User: What is the target?

Model: It is CopC, a methionine-rich copper-binding protein from Sphingomonadaceae, possibly just one domain of it.

User: The binder is a nanobody, numbered sequentially along its chain.

The target sequence is: MRSLISALATTTLIVAAPALAHPKLLASTPAANATVKPLAKVELSFSEALVARLSTAQLVMTGMPGMADHPAMPMQGRVAIGPDGKSLVVTFARPLAAGSYRLSYQVVSADTHKVEGAIEFKVR

The starting nanobody is: DVQLQESGGGLVQAGGSLRLSCAASGSILSFLAIGWWRQAPGKEREFVARIMNSTKIELADSVKGRFTISIDSAENTLALQMNRLKPEDTAVYYCFAFDGRPYWGQGTQVTVSS

Folding the sequences together gives this model.
Amino acid sequence: MRSLISALATTTLIVAAPALAHPKLLASTPAANATVKPLAKVELSFSEALVARLSTAQLVMTGMPGMADHPAMPMQGRVAIGPDGKSLVVTFARPLAAGSYRLSYQVVSADTHKVEGAIEFKVR
Amino acid sequence: DVQLQESGGGLVQAGGSLRLSCAASGSILSFLAIGWWRQAPGKEREFVARIMNSTKIELADSVKGRFTISIDSAENTLALQMNRLKPEDTAVYYCFAFDGRPYWGQGTQVTVSS
Repeated sequence: MRSLISALATTTLIVAAPALAHPKLLASTPAANATVKPLAKVELSFSEALVARLSTAQLVMTGMPGMADHPAMPMQGRVAIGPDGKSLVVTFARPLAAGSYRLSYQVVSADTHKVEGAIEFKVR
Repeated sequence: DVQLQESGGGLVQAGGSLRLSCAASGSILSFLAIGWWRQAPGKEREFVARIMNSTKIELADSVKGRFTISIDSAENTLALQMNRLKPEDTAVYYCFAFDGRPYWGQGTQVTVSS
């Protein structure tokens, strides 16, 4: 019987397709620990597709020149998934002011794994 | 273009009170943060108090229990009520607002004499 059997099954192992258990941050713009000119967009690229409804980020200004004891200041931005489905994009109405920043993210991959992390950068 | 103008500074004896006001040229309720920083001679500006998103109040530890921050939406002003003032509170007090960009007032001098 030629059930098709099967054979195909073979393909199989394909499978082998790595159960890459969780998304991994591959790159960011700005790069972690970079000092950059004012920008209105922060982008994080991940190894796997992200679930938009379950993925988010928060940007906080952690310091400004000439200020001591600066309590963290949350920055209002719009979070979206990029066209490739694998990037988290945060946009702001105006370029970020000079200062120190921390972007915290919580992303969920299509295979349901959650990863949290952060990058830091400065704007001069 | 946001302009901030402080008023209410002056000389007061230790233990006394002062009320600072900050008038804003735009709607004060539209800022992500609005508050007060201060700068004593020879020091950097330091945080005193702020209101986040018009509702969340944060105070520096050194002023908790003595200072109260509030918004008067009818007058479009930010206030700082300073009670039980100490000589260590002597500084120029700056109104600060933030809507994605920082805005600073010119400052008002508060001097607390012993």

Where is the site?

Model: It covers the target's Met61, on a strand, a methionine-rich loop running from Met64 to Gln76, and further loop residues between Arg94 and Ala98. All structures here, and all verdicts on whether binding rises, falls or holds, are computed rather than measured.

User: The first trial is Met52Asn, in the binder's CDR2. The starting design has no reliable placement on the target, so Met52 has no known partners. Does the variant bind less well?

Model: Yes, less well, by prediction. Its placement is also uncertain, so contacts cannot explain the loss.

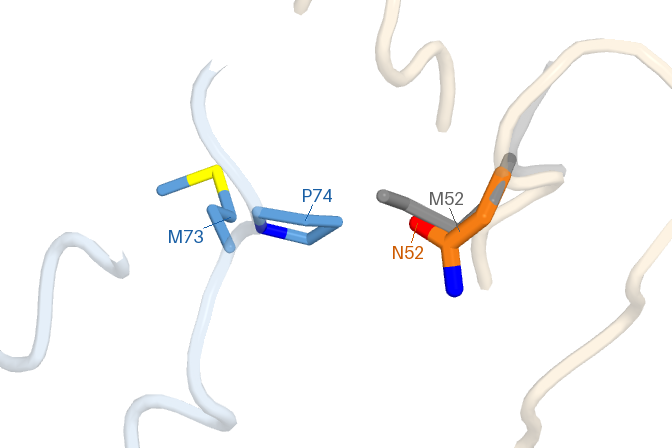
Met52Asn near target Met73 and Pro74, with the old side chain gray, the new one orange and target residues blue. Throughout, dashed lines are the polar contacts of just the one model drawn; the description keeps to bonds found in a majority of the models.

User: Gain, loss or no change from Arg50Glu + Glu58Leu, both in CDR2 and likewise without known partners?

Model: A predicted loss. The binder still finds no dependable position, and the two effects cannot be separated.

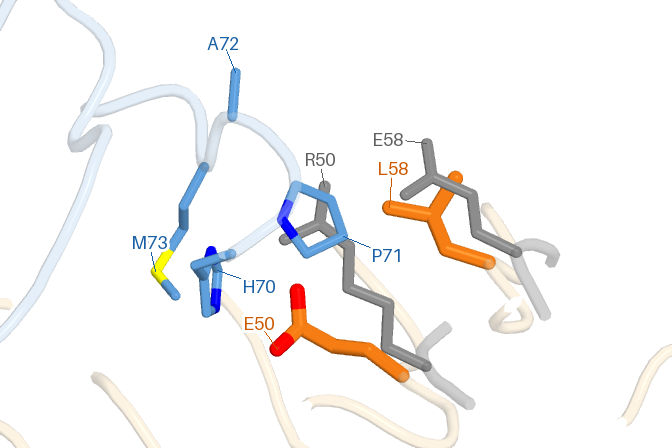
Arg50Glu + Glu58Leu with target His70, Pro71, Ala72 and Met73.

User: Gly100, in CDR3, has no established contacts either. Would Gly100Val hurt binding?

Model: No, likely no real effect. The modelled placement remains unresolved, and the starting design stays.

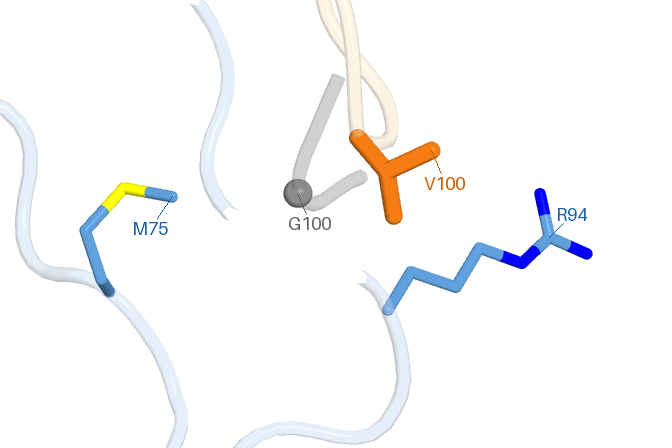
Gly100Val with target Met75 and Arg94.

User: Is Ala33Thr + Arg101Phe worth keeping? These lie in CDR1 and CDR3, with no partners assigned so far.

Model: Yes, predicted binding improves, making this the best design so far. The binder now has a credible position, with Phe101 against target Arg94 and Ala97, while Thr33 holds no consistent contact. Removing a positive charge near target Arg94 may help, but neither substitution is tested alone.

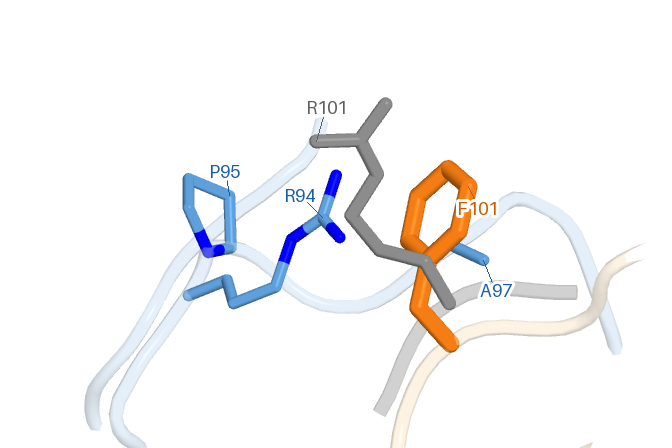
Arg101Phe with target Arg94, Pro95 and Ala97.

User: In that design, CDR3's Pro102 rests against target Met64 and Ala97. Does Pro102Tyr bind more tightly or more loosely?

Model: Neither; it is predicted to bind about as well, and is not kept. Tyrosine adds contact with target Met61 and a hydrogen bond to the backbone of target Ala98, and binder Asp99 forms a salt bridge with target Arg94. Why these bring no gain is unclear.

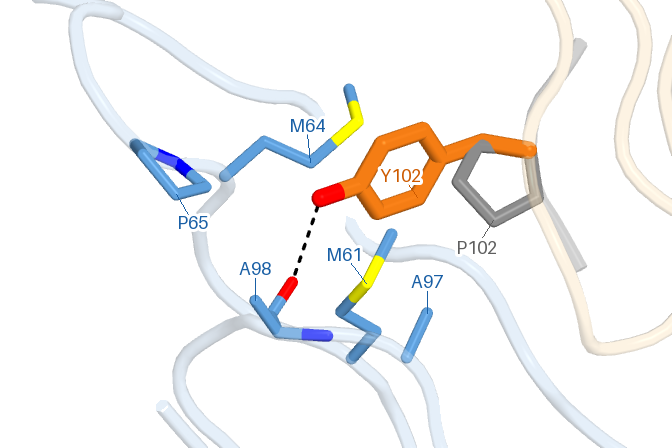
Pro102Tyr with target Met61, Met64, Pro65, Ala97 and Ala98.

User: Phe101Gln + Pro102Tyr replaces that same proline and the ring lying on target Arg94 and Ala97. Does it bind less well than the best design so far?

Model: No, about as well in the predictions, so nothing is carried forward. Tyr102 behaves as before. Gln101 keeps the ring's partners and hydrogen-bonds to the backbone of target Pro95, which may compensate for losing the aromatic surface.

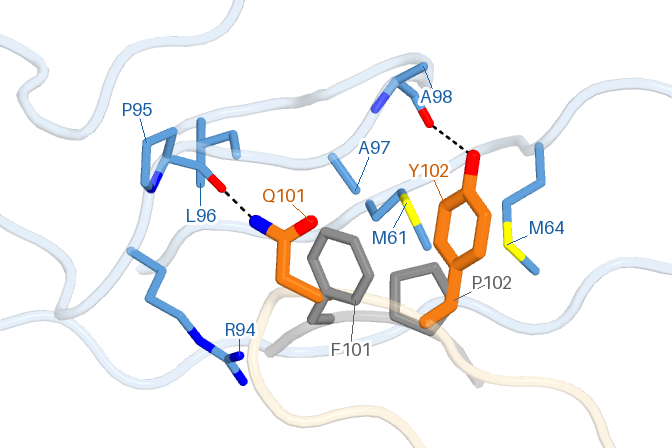
Phe101Gln + Pro102Tyr with target Met61, Met64 and Arg94 through Ala98.

User: CDR1's Leu32 touches target Gln76, and Phe101 still meets target Arg94 and Ala97. Gain, loss or no change from Leu32Ser + Phe101Ala?

Model: A computed loss. Ser32 only grazes target Pro74, and Ala101 hardly reaches the ring's former partners. Both smaller side chains probably bury too little surface, even though binder Asp99 gains bonds to target Arg94.

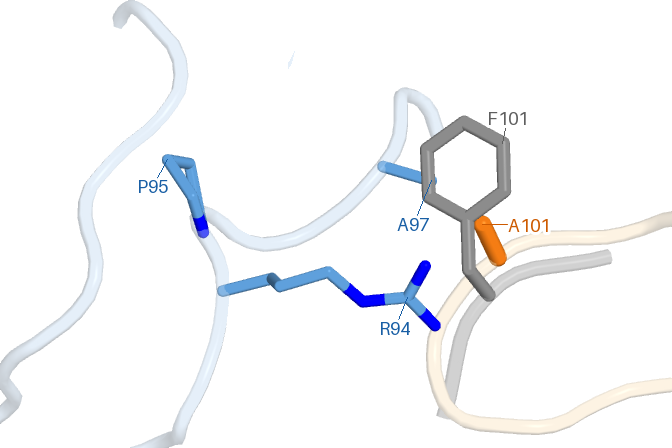
Phe101Ala with target Arg94, Pro95 and Ala97.

User: Would Phe101Leu alone, at that same contact with target Arg94 and Ala97, hurt binding?

Model: Yes, it is predicted to hurt. Leucine touches the same residues, so being hydrophobic seems insufficient. It offers neither phenylalanine's flat face nor glutamine's hydrogen bond, which may be what it lacks.

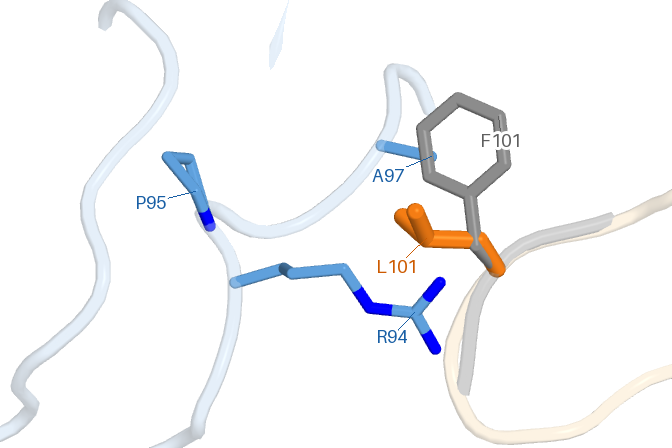
Phe101Leu with target Arg94, Pro95 and Ala97.

User: Binder Arg50 lies against target Pro71 and hydrogen-bonds to the backbone of target Ala72. Is Arg50Phe worth keeping?

Model: Yes, predicted binding improves greatly, and this becomes the best design so far. Phe50 gives up the hydrogen bond but nestles against target His70, Pro71 and Met73. Framework Trp37 also shifts its contacts to target Met64 and His70. This patch of rings and methionine probably suits an aromatic face much better than a flexible, charged chain.

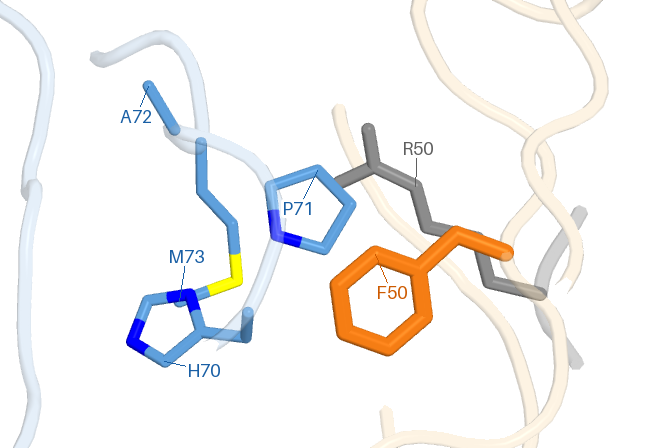
Arg50Phe with target His70, Pro71, Ala72 and Met73.

User: Binder Thr33 now touches target Met73. Does Thr33Asn bind more tightly or more loosely?

Model: More loosely, in the model. Asn33 keeps that contact and hydrogen-bonds to the backbone of target Pro74, but binder Phe50 loses target His70 and binder Pro102 loses target Met64. The new bond may come at the expense of the surrounding fit.

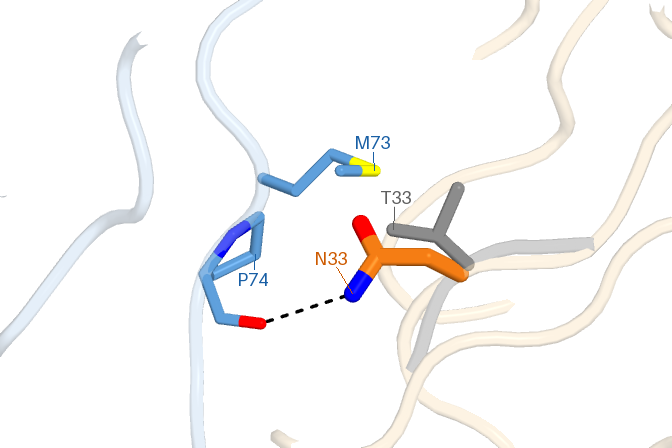
Thr33Asn with target Met73 and Pro74.

User: Phe50 covers target His70, Pro71 and Met73, while CDR3's Phe98 sits among target Met61, Met73 and Met75. Does Phe50Ile + Phe98Tyr bind less well?

Model: Yes, it is expected to bind less well. Ile50 reaches only target Pro71, while Tyr98 retains the methionines. Lost coverage at position 50 is a plausible cause, though a hydroxyl in that nonpolar pocket could also cost something.

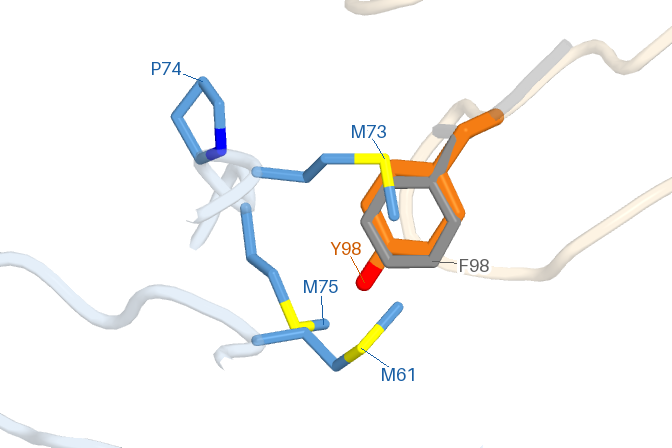
Phe98Tyr with target Met61, Met73, Pro74 and Met75.

User: Leu32 now lies along target Pro74, Met75 and Gln76, with Thr33 on target Met73. Gain, loss or no change from Leu32Ile + Thr33Asn?

Model: A predicted loss. Isoleucine keeps leucine's partners. Asn33 again bonds to the target backbone, and binder Phe50 and Pro102 lose the same contacts as before. Since Thr33Asn is unfavorable alone, it may account for this result.

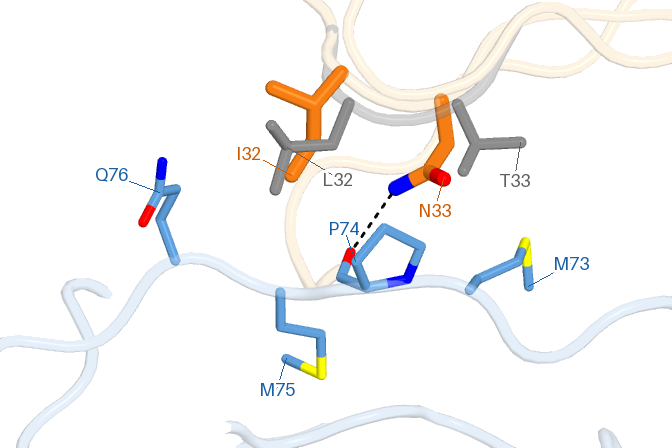
Leu32Ile + Thr33Asn with target Met73, Pro74, Met75 and Gln76.

User: CDR2's Thr55 has no lasting target contact, and Pro102 touches target Met64. Would Thr55Gly + Pro102Tyr hurt binding?

Model: No, it is predicted to help, and becomes the best design so far. Tyr102 spreads over target Met61, Met64 and Pro65 and hydrogen-bonds to the backbone of target Ala98. Binder Asp99 gains a backbone hydrogen bond with target Arg94, and Phe101 regains target Ala97. Gly55 stays clear of the target. Because Pro102Tyr was neutral earlier, the gain could depend on Phe50, on added flexibility from glycine, or on both.

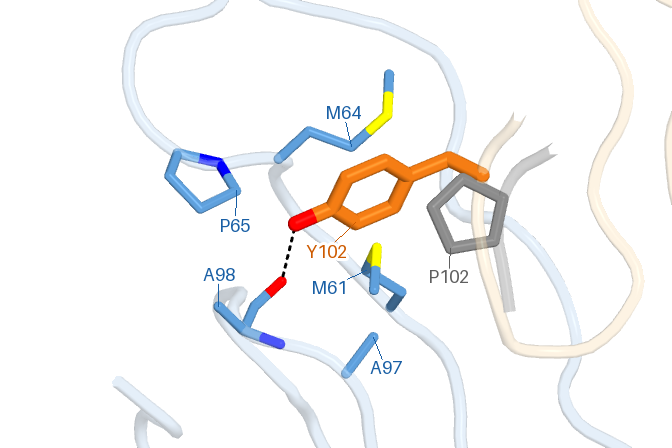
Pro102Tyr with target Met61, Met64, Pro65, Ala97 and Ala98.

User: Leu32 touches target Met75 and Gln76, and Phe98 sits among target Met61, Met73 and Met75. Is Leu32Pro + Phe98Leu worth keeping?

Model: No, predicted binding declines sharply. Both replacements keep their partners, but contacts elsewhere slip, including binder Phe50 with target His70 and binder Tyr102 with target Pro65. Leucine may underfill the methionine pocket, or proline may distort CDR1.

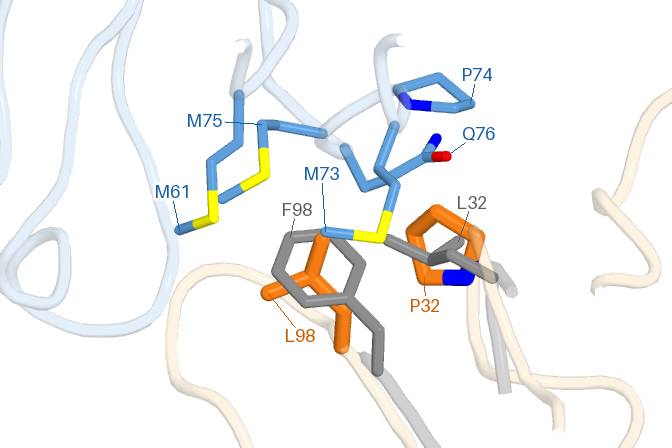
Leu32Pro + Phe98Leu with target Met61, Met73, Pro74, Met75 and Gln76.

User: Thr33 meets target Met73, and Glu58 rests on target Pro71. Does Thr33Ile + Glu58Arg bind more tightly or more loosely?

Model: Far more loosely, by prediction, and the binder no longer has a reliable placement. Extra bulk at 33 or the charge reversal at 58 could be responsible, but there are no trustworthy contacts to judge from.

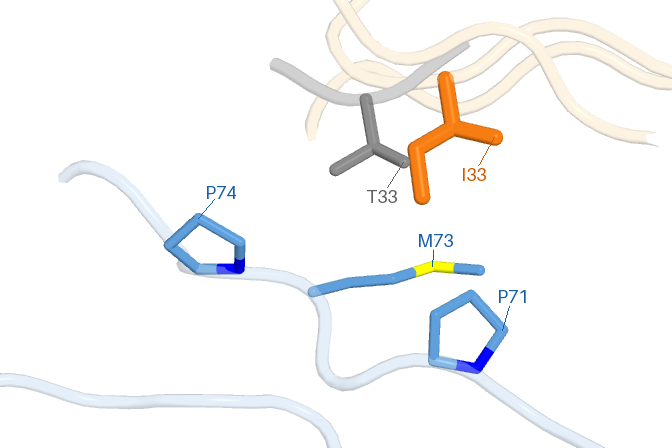
Thr33Ile with target Pro71, Met73 and Pro74.

User: Met52 just brushes target Pro71, Ala72 and Pro74. Asp99 holds target Arg94 through a salt bridge and a backbone hydrogen bond. Does Met52Ile + Asp99Val bind less well?

Model: Yes, much less well in the predictions. Ile52 settles against target Pro74, but Val99 has no stable contact, and binder Phe101 and Tyr102 each lose some of their hold. Losing the charge pair is the likeliest cause, although it is not isolated.

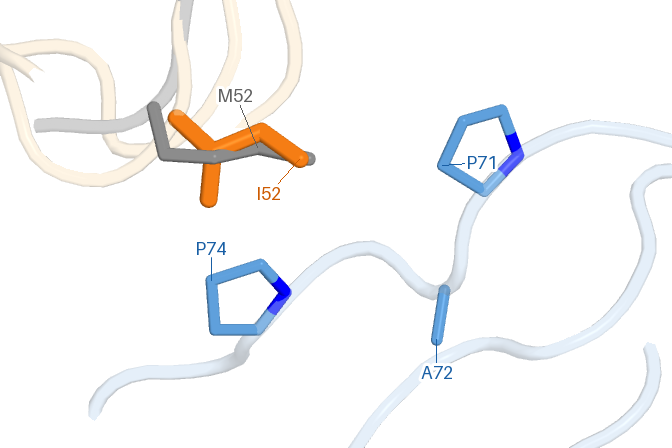
Met52Ile with target Pro71, Ala72 and Pro74.

User: Gain, loss or no change from Phe50Arg + Phe101Ala? These replace the rings on target His70, Pro71 and Met73 and on target Arg94 and Ala97.

Model: A large predicted loss. Arg50 returns to target Pro71 and the Ala72 backbone, while Ala101 makes only glancing contact. This reverses the favorable Arg50Phe substitution, and shrinking position 101 may add to the damage.

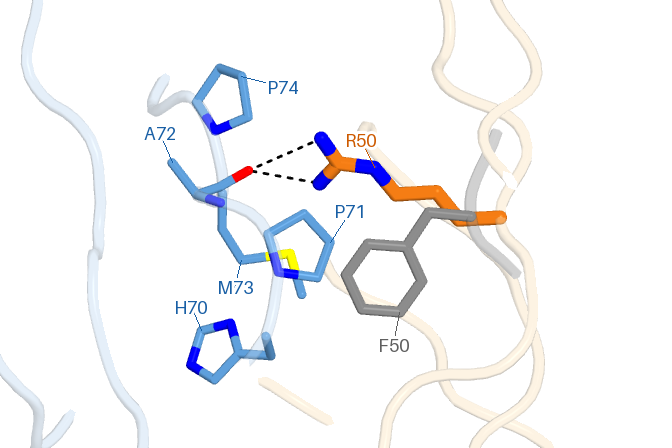
Phe50Arg with target His70 through Pro74.

User: Would Phe50Gln + Met52Ala hurt? It removes the ring from target His70, Pro71 and Met73, along with the methionine that skims the same loop.

Model: Yes, it is predicted to hurt badly. Gln50 keeps only target Pro71, and Ala52 has no persistent contact. A polar chain probably covers this patch poorly, though Met52Ala may contribute.

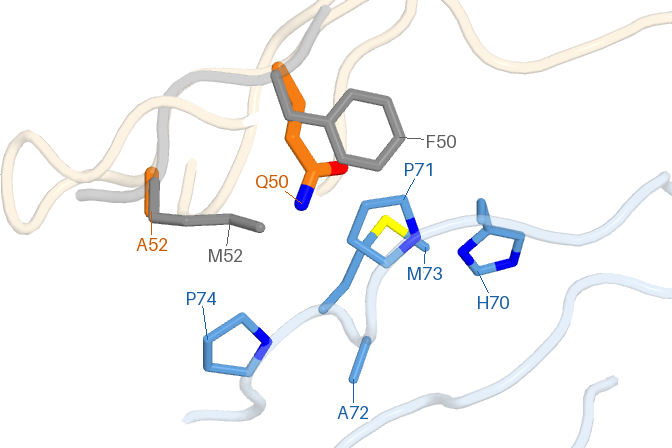
Phe50Gln + Met52Ala with target His70 through Pro74.

User: Is Phe50Asp + Met52Ala, replacing the same two residues on that loop, worth keeping?

Model: No, computed binding falls steeply. Neither new residue stays in contact, and binder Thr33 loses target Met73 while Tyr102 loses target Pro65. A short, charged side chain seems ill suited to this largely nonpolar surface.

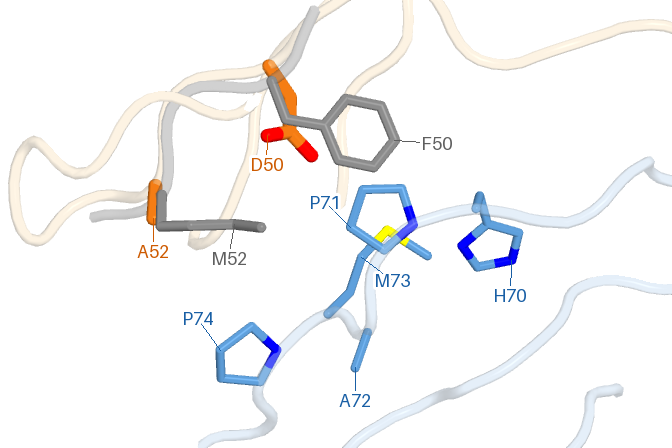
Phe50Asp + Met52Ala with target His70 through Pro74.

User: Which design is best overall?

Model: The one carrying Ala33Thr + Arg50Phe + Thr55Gly + Arg101Phe + Pro102Tyr. It is predicted to bind far better than the start, with a confidently modelled interface.

Its sequence is: DVQLQESGGGLVQAGGSLRLSCAASGSILSFLTIGWWRQAPGKEREFVAFIMNSGKIELADSVKGRFTISIDSAENTLALQMNRLKPEDTAVYYCFAFDGFYYWGQGTQVTVSS

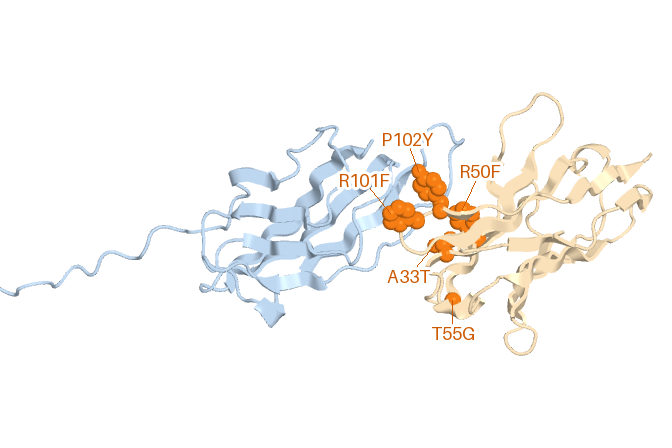
The whole final complex, with the target pale blue, the binder pale orange and side chains that differ from the start as orange spheres.

User: What does this target want from a binder?

Model: The predictions favor aromatic side chains against its methionine-rich loop. The clearest case is binder Phe50 on target His70, Pro71 and Met73. Binder Phe98 sits among target Met61, Met73 and Met75, and Tyr102 covers target Met61, Met64 and Pro65, though it improves the design only in combination. Binder Trp37, Phe47, Phe96 and Trp104 extend this aromatic surface but are never varied.

Around target Arg94, the predictions favor an acidic residue at binder position 99 and phenylalanine at 101, with glutamine tolerated there alongside Tyr102 in an earlier design. In CDR1, they favor keeping Leu32 and a small threonine at 33.

They disfavor leucine at 101 and asparagine at 33. Designs with a charged, polar or aliphatic replacement for Phe50, or without Phe98 or Asp99, also fare worse, though much of that evidence comes from paired substitutions. On this surface, broad nonpolar contact appears to matter more than an extra hydrogen bond.